# Nanobody substitutions at the surface of a YheU family protein

A single tyrosine stands out among the largely aliphatic side chains of the site considered here. It lies on a strand of the target, a YheU family protein from a Gammaproteobacteria bacterium, and the binder designed against it was a nanobody of 126 residues. The structures and effects described below were computed with a structural model, and although plausible, they remain untested by experiment.

Target sequence: MSEKNTDTPPNNLIIPYTSLSDLALTGIIDEYISRDSSFQDGTLQVKRERVLQGLKNNDLLINYSVREQSTNIRTRLEMSEHL

Starting nanobody: QVQLVESGGGSVQAGGSLRLSCAASGNISSIFAMGWFRQAPGKEREGVAALLVAVGYRYYADSVKGRFTVSLDNAKNTVYLQMNSLKPEDTALYYCAATEVAVRSPLLRTEQYDYWGQGTQVTVSA

The two are predicted to dock like this:
């Protein structure tokens, strides 16, 4: 079977959160929390749990941007607009 | 901590092939990405290939695309660099590298990586 995907490589890759070490996952989550003012109440631990629950129920996704070579968290809706 | 040991270097004529291995040990489940770098005498260390472990995505330097392939054997915790159609310009000391962090920097940049092997020499004669 040809492995050639002759299409343009996708600019975004979904990383399953279950495939990441605790260190990598927590770092990504904490960065997301620090950038998003919608987390106005609660301790850092409460905010982490809310994000983790979003990942668990597929409301949130971890994305790797191939062009920017960076990770970010996006909502499922945001990802469907860019696909 | 992660420890990395390279092997498989040697001498080969131009047009030949070599496969380098990088065995990882220690806290290997924490690895986010692995890379291969090389340094020729009098030159700076440059990225050759990298692997984003969670999704298997592979980056290659333009100078090696189509000739080199990076791969991972999860059972042996070993990353390989298959080098085909070797040229004298590929002569260098090759290093394996690993990072535990998901940082925002190119995977072919040395600054991304904290763990390094000792290097294995590849010599390609005309």
């Amino acid at each position: 079977m040809s492995e050639k995907n002759t299409d343009t490589p996708p600019n975004n890759l979904i990383i399953p959160y279950t495939s990441l070490s605790d260190l990598a996952l927590t770092g990504i989550i904490d960065e997301y929390i620090s950038r998003d003012s919608s987390f106005q109440d609660g301790t850092l631990q409460v905010k982490r749990e809310r994000v983790l629950q979003g990942l668990k129920n597929n409301d949130l996704l971890i994305n790797y941007s191939v062009r920017e070579q960076s990770t970010n968290i996006r909502t499922r809706l945001e990802m469907s607009e860019h696909l | 901590q992660v420890q990395l040991v390279e092997s498989g270097g040697g001498s080969v004529q131009a047009g030949g092939s070599l496969r380098l291995s990088c065995a990882a040990s220690g806290n290997i489940s924490s690895i986010f990405a692995m890379g291969w770098f090389r340094q020729a005498p009098g030159k700076e260390r440059e990225g050759v290939a990298a692997l984003l472990v969670a999704v298997g995505y592979r980056y290659y330097a333009d100078s090696v695309k189509g000739r080199f392939t990076v791969s991972l054997d999860n059972a042996k915790n070993t990353v390989y660099l298959q080098m085909n159609s070797l040229k004298p310009e590929d002569t260098a000391l090759y290093y394996c590298a690993a990072t535990e962090v998901a940082v925002r920097s190119p995977l072919l940049r040395t600054e991304q990586y904290d763990y390094w092997g000792q290097g294995t020499q590849v010599t390609v004669s005309a």

Residues are numbered sequentially along each chain, without an antibody numbering scheme. In the starting model, the target's tyrosine, Tyr64, lay against Leu52 and Tyr59 of the binder's second complementarity-determining region (CDR2), while Val55 and Tyr57 covered the target's Ile15, Leu13 and Val66. Phe32 of CDR1 met the target's Leu20 and Thr71, and CDR3 stretched from the target helix bearing Ile28 and Glu31 to the strand bearing Gln69. Each variant was made from the best design so far and compared with it.

## CDR3 between helix and strand

Pro106Asn left the nanobody an equally good binder in the prediction. The CDR3 proline had rested against the target's Gln69, and asparagine hydrogen-bonded to that residue instead. Binder Tyr59 also gained a bond to Gln69, but lost its packing on target Tyr64, and the backbone of binder Leu107 lost its own bond to Gln69. These exchanges may have cancelled out, and the substitution was not kept.

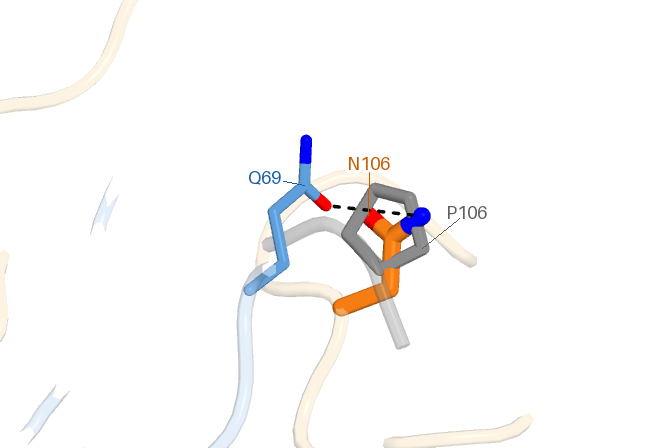
Pro106Asn beside target Gln69, with the old side chain in gray, the new one in orange and the target in blue. Throughout, dashed lines are the polar contacts of just the one model drawn; the description keeps to bonds found in a majority of the models.

By the model's reckoning, the Glu100Val variant was about as good a binder as the best design so far. The CDR3 glutamate had only grazed the target's Leu23 and Ala24, whereas valine packed against Leu23. A nonpolar side chain suits such a neighbor, yet the added contact brought no clear benefit, and glutamate stayed.

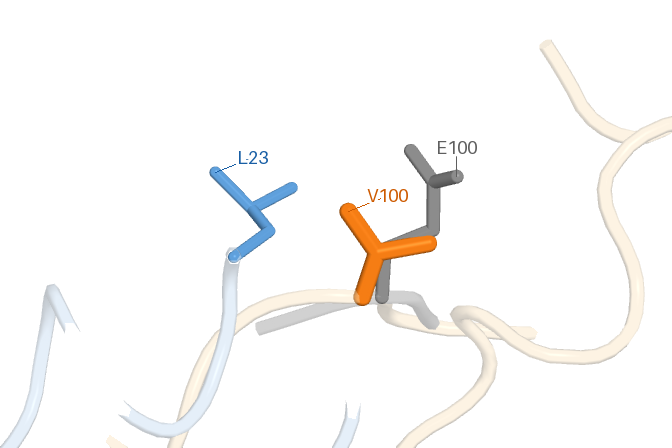
Glu100Val beside target Leu23.

In the Pro106Gln variant, the binder's predicted hold on the target was stronger. Glutamine made less contact with target Gln69 than proline had, so the gain probably arose elsewhere. Binder Val103 now lay against target Gly27, the backbone of binder Ser105 hydrogen-bonded to target Tyr64, and binder Phe32 reached target Ile15. This variant became the best design so far.

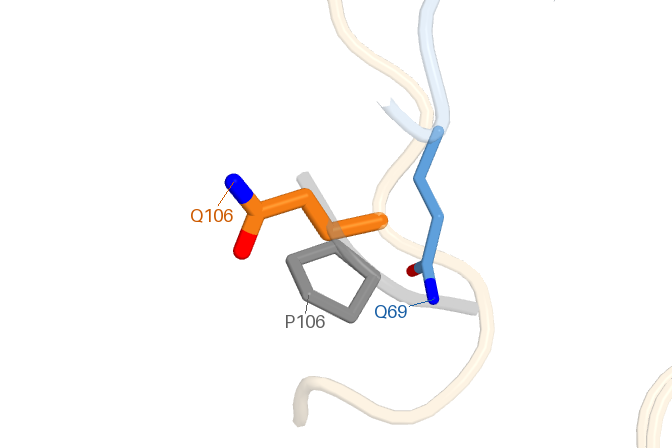
Pro106Gln beside target Gln69.

## CDR2 and CDR1 on the hydrophobic patch

For Val55Ile, the computed verdict was an impaired binder. Valine in CDR2 had packed on the target's Ile15, but the slightly larger isoleucine only brushed Leu13, and the nanobody shifted on the target. Despite new hydrogen bonds to target Ser21 and Thr71, the binder's Phe32, Tyr57 and Glu100 lost their packing on Leu20, Leu13 and Leu23, respectively. Those losses plausibly outweighed the gains, and valine was retained.

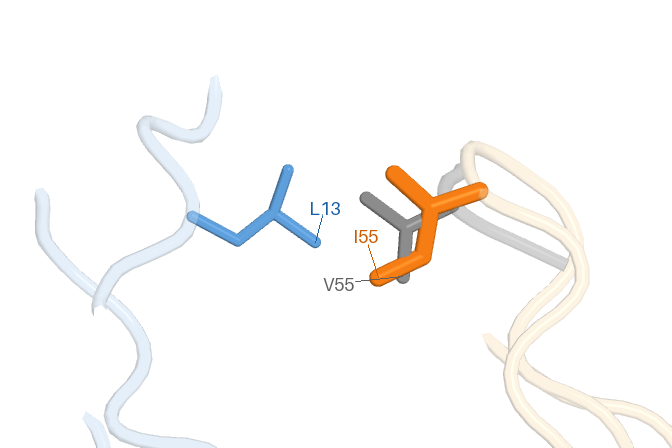
Val55Ile near target Leu13, with the old binder laid onto the new pose.

Carrying Val55Phe, the binder was greatly impaired in predicted binding. The model could no longer place it reliably, so there were no new contacts to interpret. An aromatic ring may be too bulky for the space that valine occupied beside target Ile15.

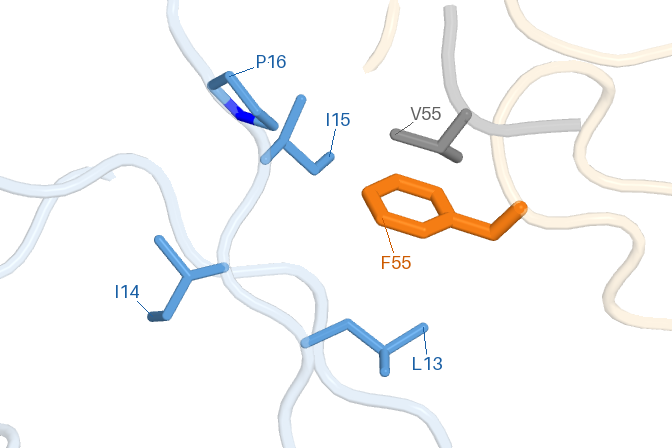
Val55Phe with target Leu13, Ile14, Ile15 and Pro16.

As a result of Phe32Ile, much of the predicted affinity was lost. The CDR1 phenylalanine had spanned the target's Ile15 and Leu20, and with isoleucine no dependable pose emerged. A shorter, branched side chain presumably could not cover the same nonpolar surface.

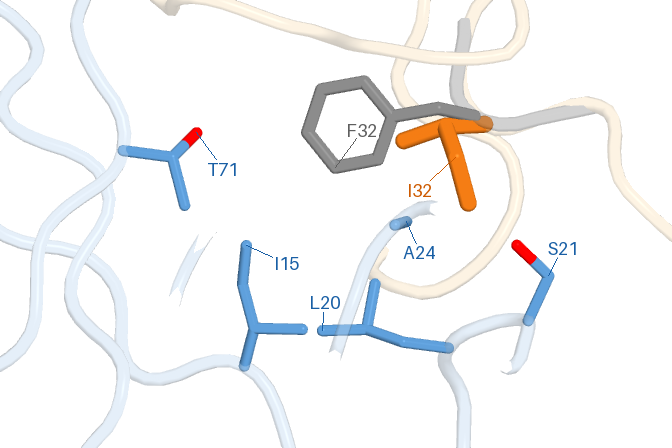
Phe32Ile laid onto the earlier pose, with target Ile15, Leu20, Ser21, Ala24 and Thr71.

Leu52Trp left the nanobody a far weaker binder in the model. The CDR2 leucine had sat against target Tyr64, and although tryptophan can stack on tyrosine, this variant found no settled position. The large, rigid indole may not have fitted. None of these substitutions was carried forward.

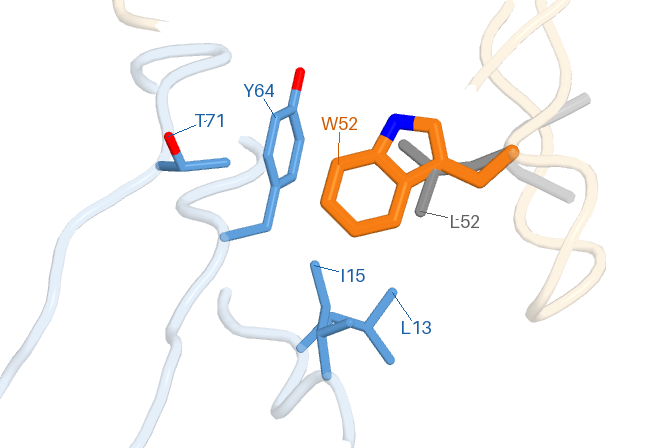
Leu52Trp with target Leu13, Ile15, Tyr64 and Thr71.

## The loops around Tyr64, Gln69 and Ile15

The model judged the Gln106Gly variant a stronger binder than the best design so far. Like glutamine, glycine hardly met target Gln69. Along CDR3, however, Val101, Ala102 and Val103 gained packing on the target's Leu23, Thr71 and Tyr64, respectively. In exchange, binder Phe32 left Ile15, Glu100 left Leu23, and Ala102 lost a backbone bond to Thr71. Position 106 thus seemed to act through the shape of the loop, which flexible glycine may have allowed to settle more closely. The glycine was kept.

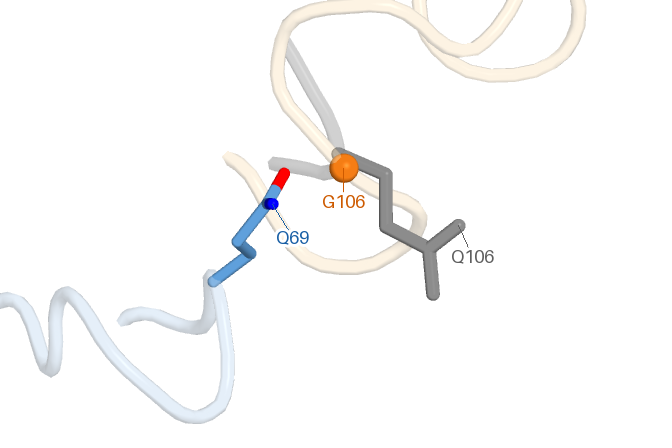
Gln106Gly beside target Gln69.

In the Leu52His variant, the modelled hold on the target was much weaker. Leucine's packing on target Tyr64 gave way to an uncertain pose. Histidine is smaller than tryptophan but more polar, and together the two results suggested that this spot was poorly suited to a flat ring.

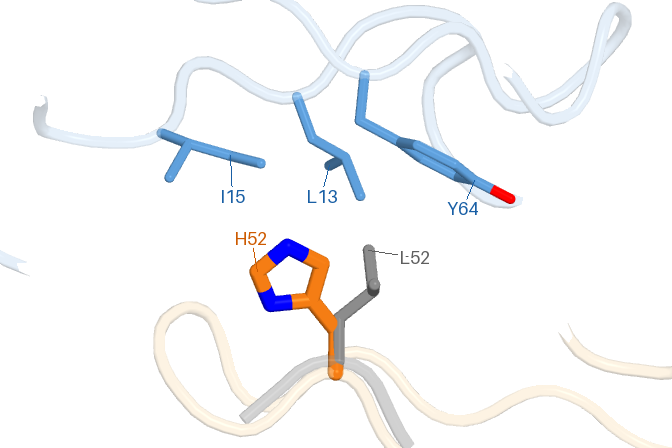
Leu52His laid onto the earlier pose, with target Leu13, Ile15 and Tyr64.

The predicted verdict on Tyr57Ser was a severely impaired binder. This CDR2 tyrosine had bridged the target's Leu13, Tyr64 and Val66, and the serine variant could not be placed with confidence. Serine keeps a hydroxyl group but lacks the ring, which probably supplied the useful packing.

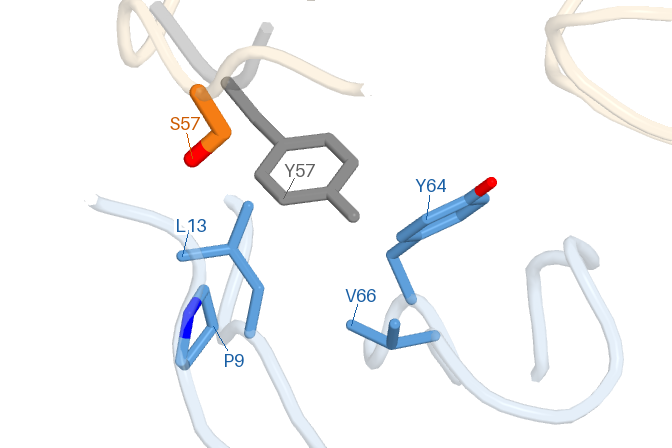
Tyr57Ser with target Pro9, Leu13, Tyr64 and Val66.

With Leu107Phe, the binder was expected to bind far less well. The CDR3 leucine had packed on target Tyr64 while its backbone bonded to Gln69, and the variant yielded no trustworthy pose. Phenylalanine offers the same backbone groups, so the shape of its side chain was the likelier obstacle.

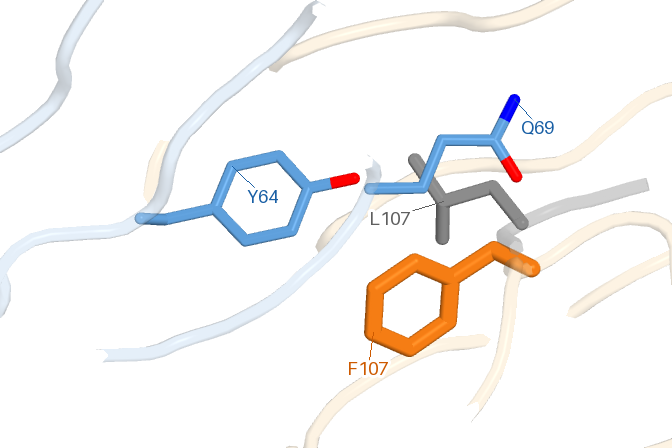
Leu107Phe with target Tyr64 and Gln69.

Val55Tyr cost the binder much of its computed affinity. Valine had rested on target Ile15, whereas tyrosine, like phenylalanine before it, left the complex ill-defined. This reinforced the inference that position 55 had no room for an aromatic ring.

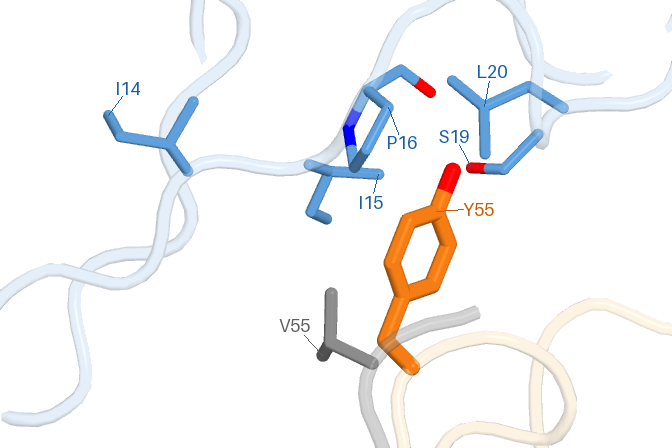
Val55Tyr laid onto the earlier pose, with target Ile14, Ile15, Pro16, Ser19 and Leu20.

Phe32Leu made the nanobody a much weaker binder in the prediction. Phenylalanine had packed on target Leu20, but leucine only skimmed Leu20 and Ala24. In CDR3, Val103 gained contact with target Ser70 and Thr71, while Ala102 lost Thr71 and Leu107 lost its bond to Gln69. As with isoleucine, an aliphatic side chain appeared to lack the ring's reach. The Gly106 design remained the best so far.

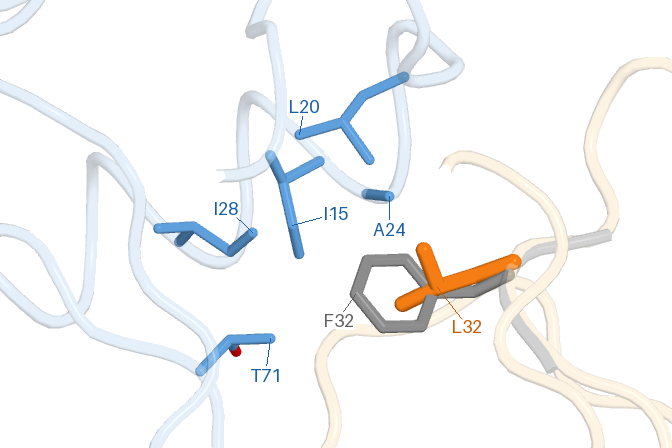
Phe32Leu with target Ile15, Leu20, Ala24, Ile28 and Thr71.

## The Leu13 strand, the helix and their neighbors

By the model's estimate, Val55Ile, now made alongside Gly106, gave a stronger binder than the best design so far. Isoleucine kept valine's contact with target Ile15 and extended to Leu13, while binder Glu100 replaced Val101 against target Leu23. The same substitution had been unfavorable alongside Gln106, which suggested that the value of one extra carbon depended on how CDR3 seated the nanobody. Ile55 was carried forward.

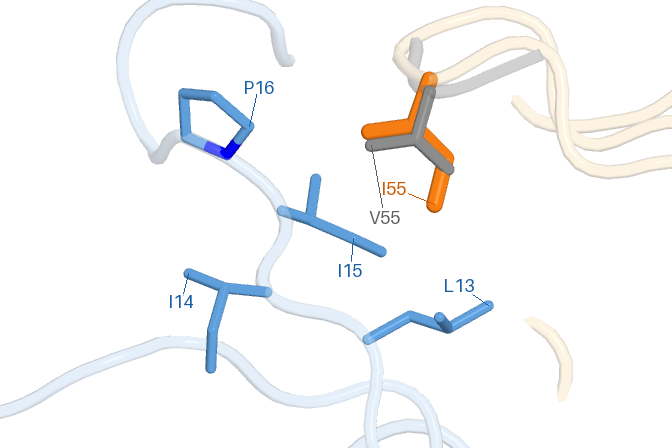
Val55Ile with target Leu13, Ile14, Ile15 and Pro16.

In the Ala33Leu variant, the binder's predicted hold was far weaker. Neither side chain at this CDR1 position made lasting contact with the target, although binder Leu107 lost its backbone bond to Gln69. The contacts did not explain so large an effect, and leucine may have crowded the nanobody's own loops. Alanine stayed.

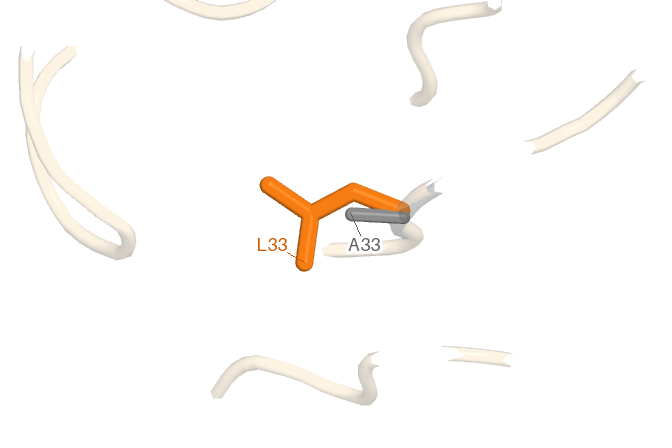
Ala33Leu, with no target residue close enough to be drawn.

For Leu52Ile, the model's verdict was an essentially equivalent binder. Isoleucine packed on target Tyr64 just as leucine had. In contrast to tryptophan and histidine, it preserved both size and aliphatic character, which probably explained the tolerance. With no clear gain, leucine was retained.

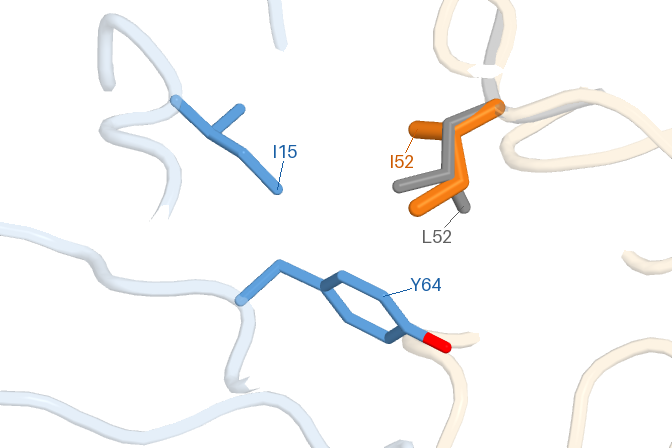
Leu52Ile with target Ile15 and Tyr64.

Carrying Arg104Pro, the binder was sharply impaired in predicted binding. The CDR3 arginine had packed against target Glu31, formed a salt bridge with it and hydrogen-bonded to the backbone of Gly27. Proline did none of this and only brushed target Gln69 and Ser70. Binder Tyr59 and Gly106 gained contacts with Gln69, but Val103 lost its packing on Tyr64 and a backbone bond to Thr71. Both the missing charge and a constrained backbone could have contributed, and arginine was kept.

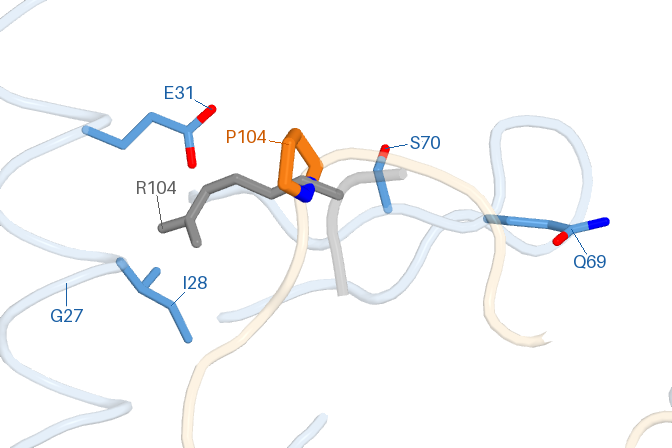
Arg104Pro with target Gly27, Ile28, Glu31, Gln69 and Ser70.

## The resulting complex

The best design overall carried Val55Ile + Pro106Gly relative to the start. It was predicted to bind far better than the starting nanobody, although the model was only moderately confident of its interface.

Final nanobody: QVQLVESGGGSVQAGGSLRLSCAASGNISSIFAMGWFRQAPGKEREGVAALLVAIGYRYYADSVKGRFTVSLDNAKNTVYLQMNSLKPEDTALYYCAATEVAVRSGLLRTEQYDYWGQGTQVTVSA

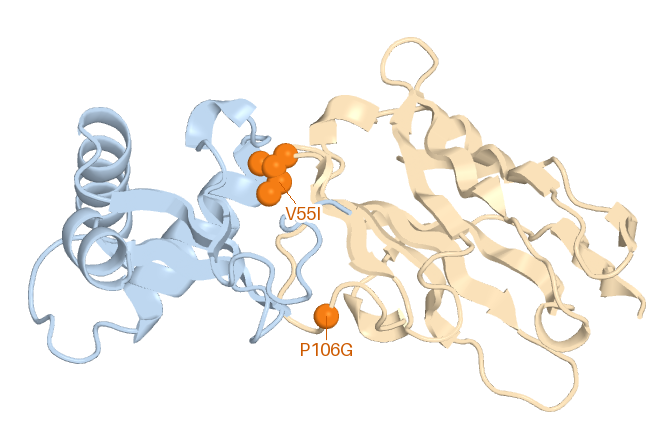
The whole final complex, with the target in pale blue, the binder in pale orange and the changed positions, Val55Ile + Pro106Gly, as orange spheres.

## What the target wants from a binder

The predictions favored closely fitted hydrophobic packing. On the binder, this meant phenylalanine at position 32 against target Leu20 and Ala24, tyrosine at 57 across Leu13, Tyr64 and Val66, and leucine at 107 with leucine or isoleucine at 52 against Tyr64. Position 55 suited a small branched side chain over target Ile15, with isoleucine preferred only when paired with Gly106.

In CDR3, the predictions favored arginine at 104 opposite target Glu31 and glycine at 106, in a loop whose backbone bonded to target Thr71 and Gln69. They argued against aromatic rings at binder positions 52, 55 and 107, removal of the rings at 32 and 57, added bulk at 33 and proline at 104. A new contact alone, as with Val100 or Asn106, was not enough to improve predicted binding.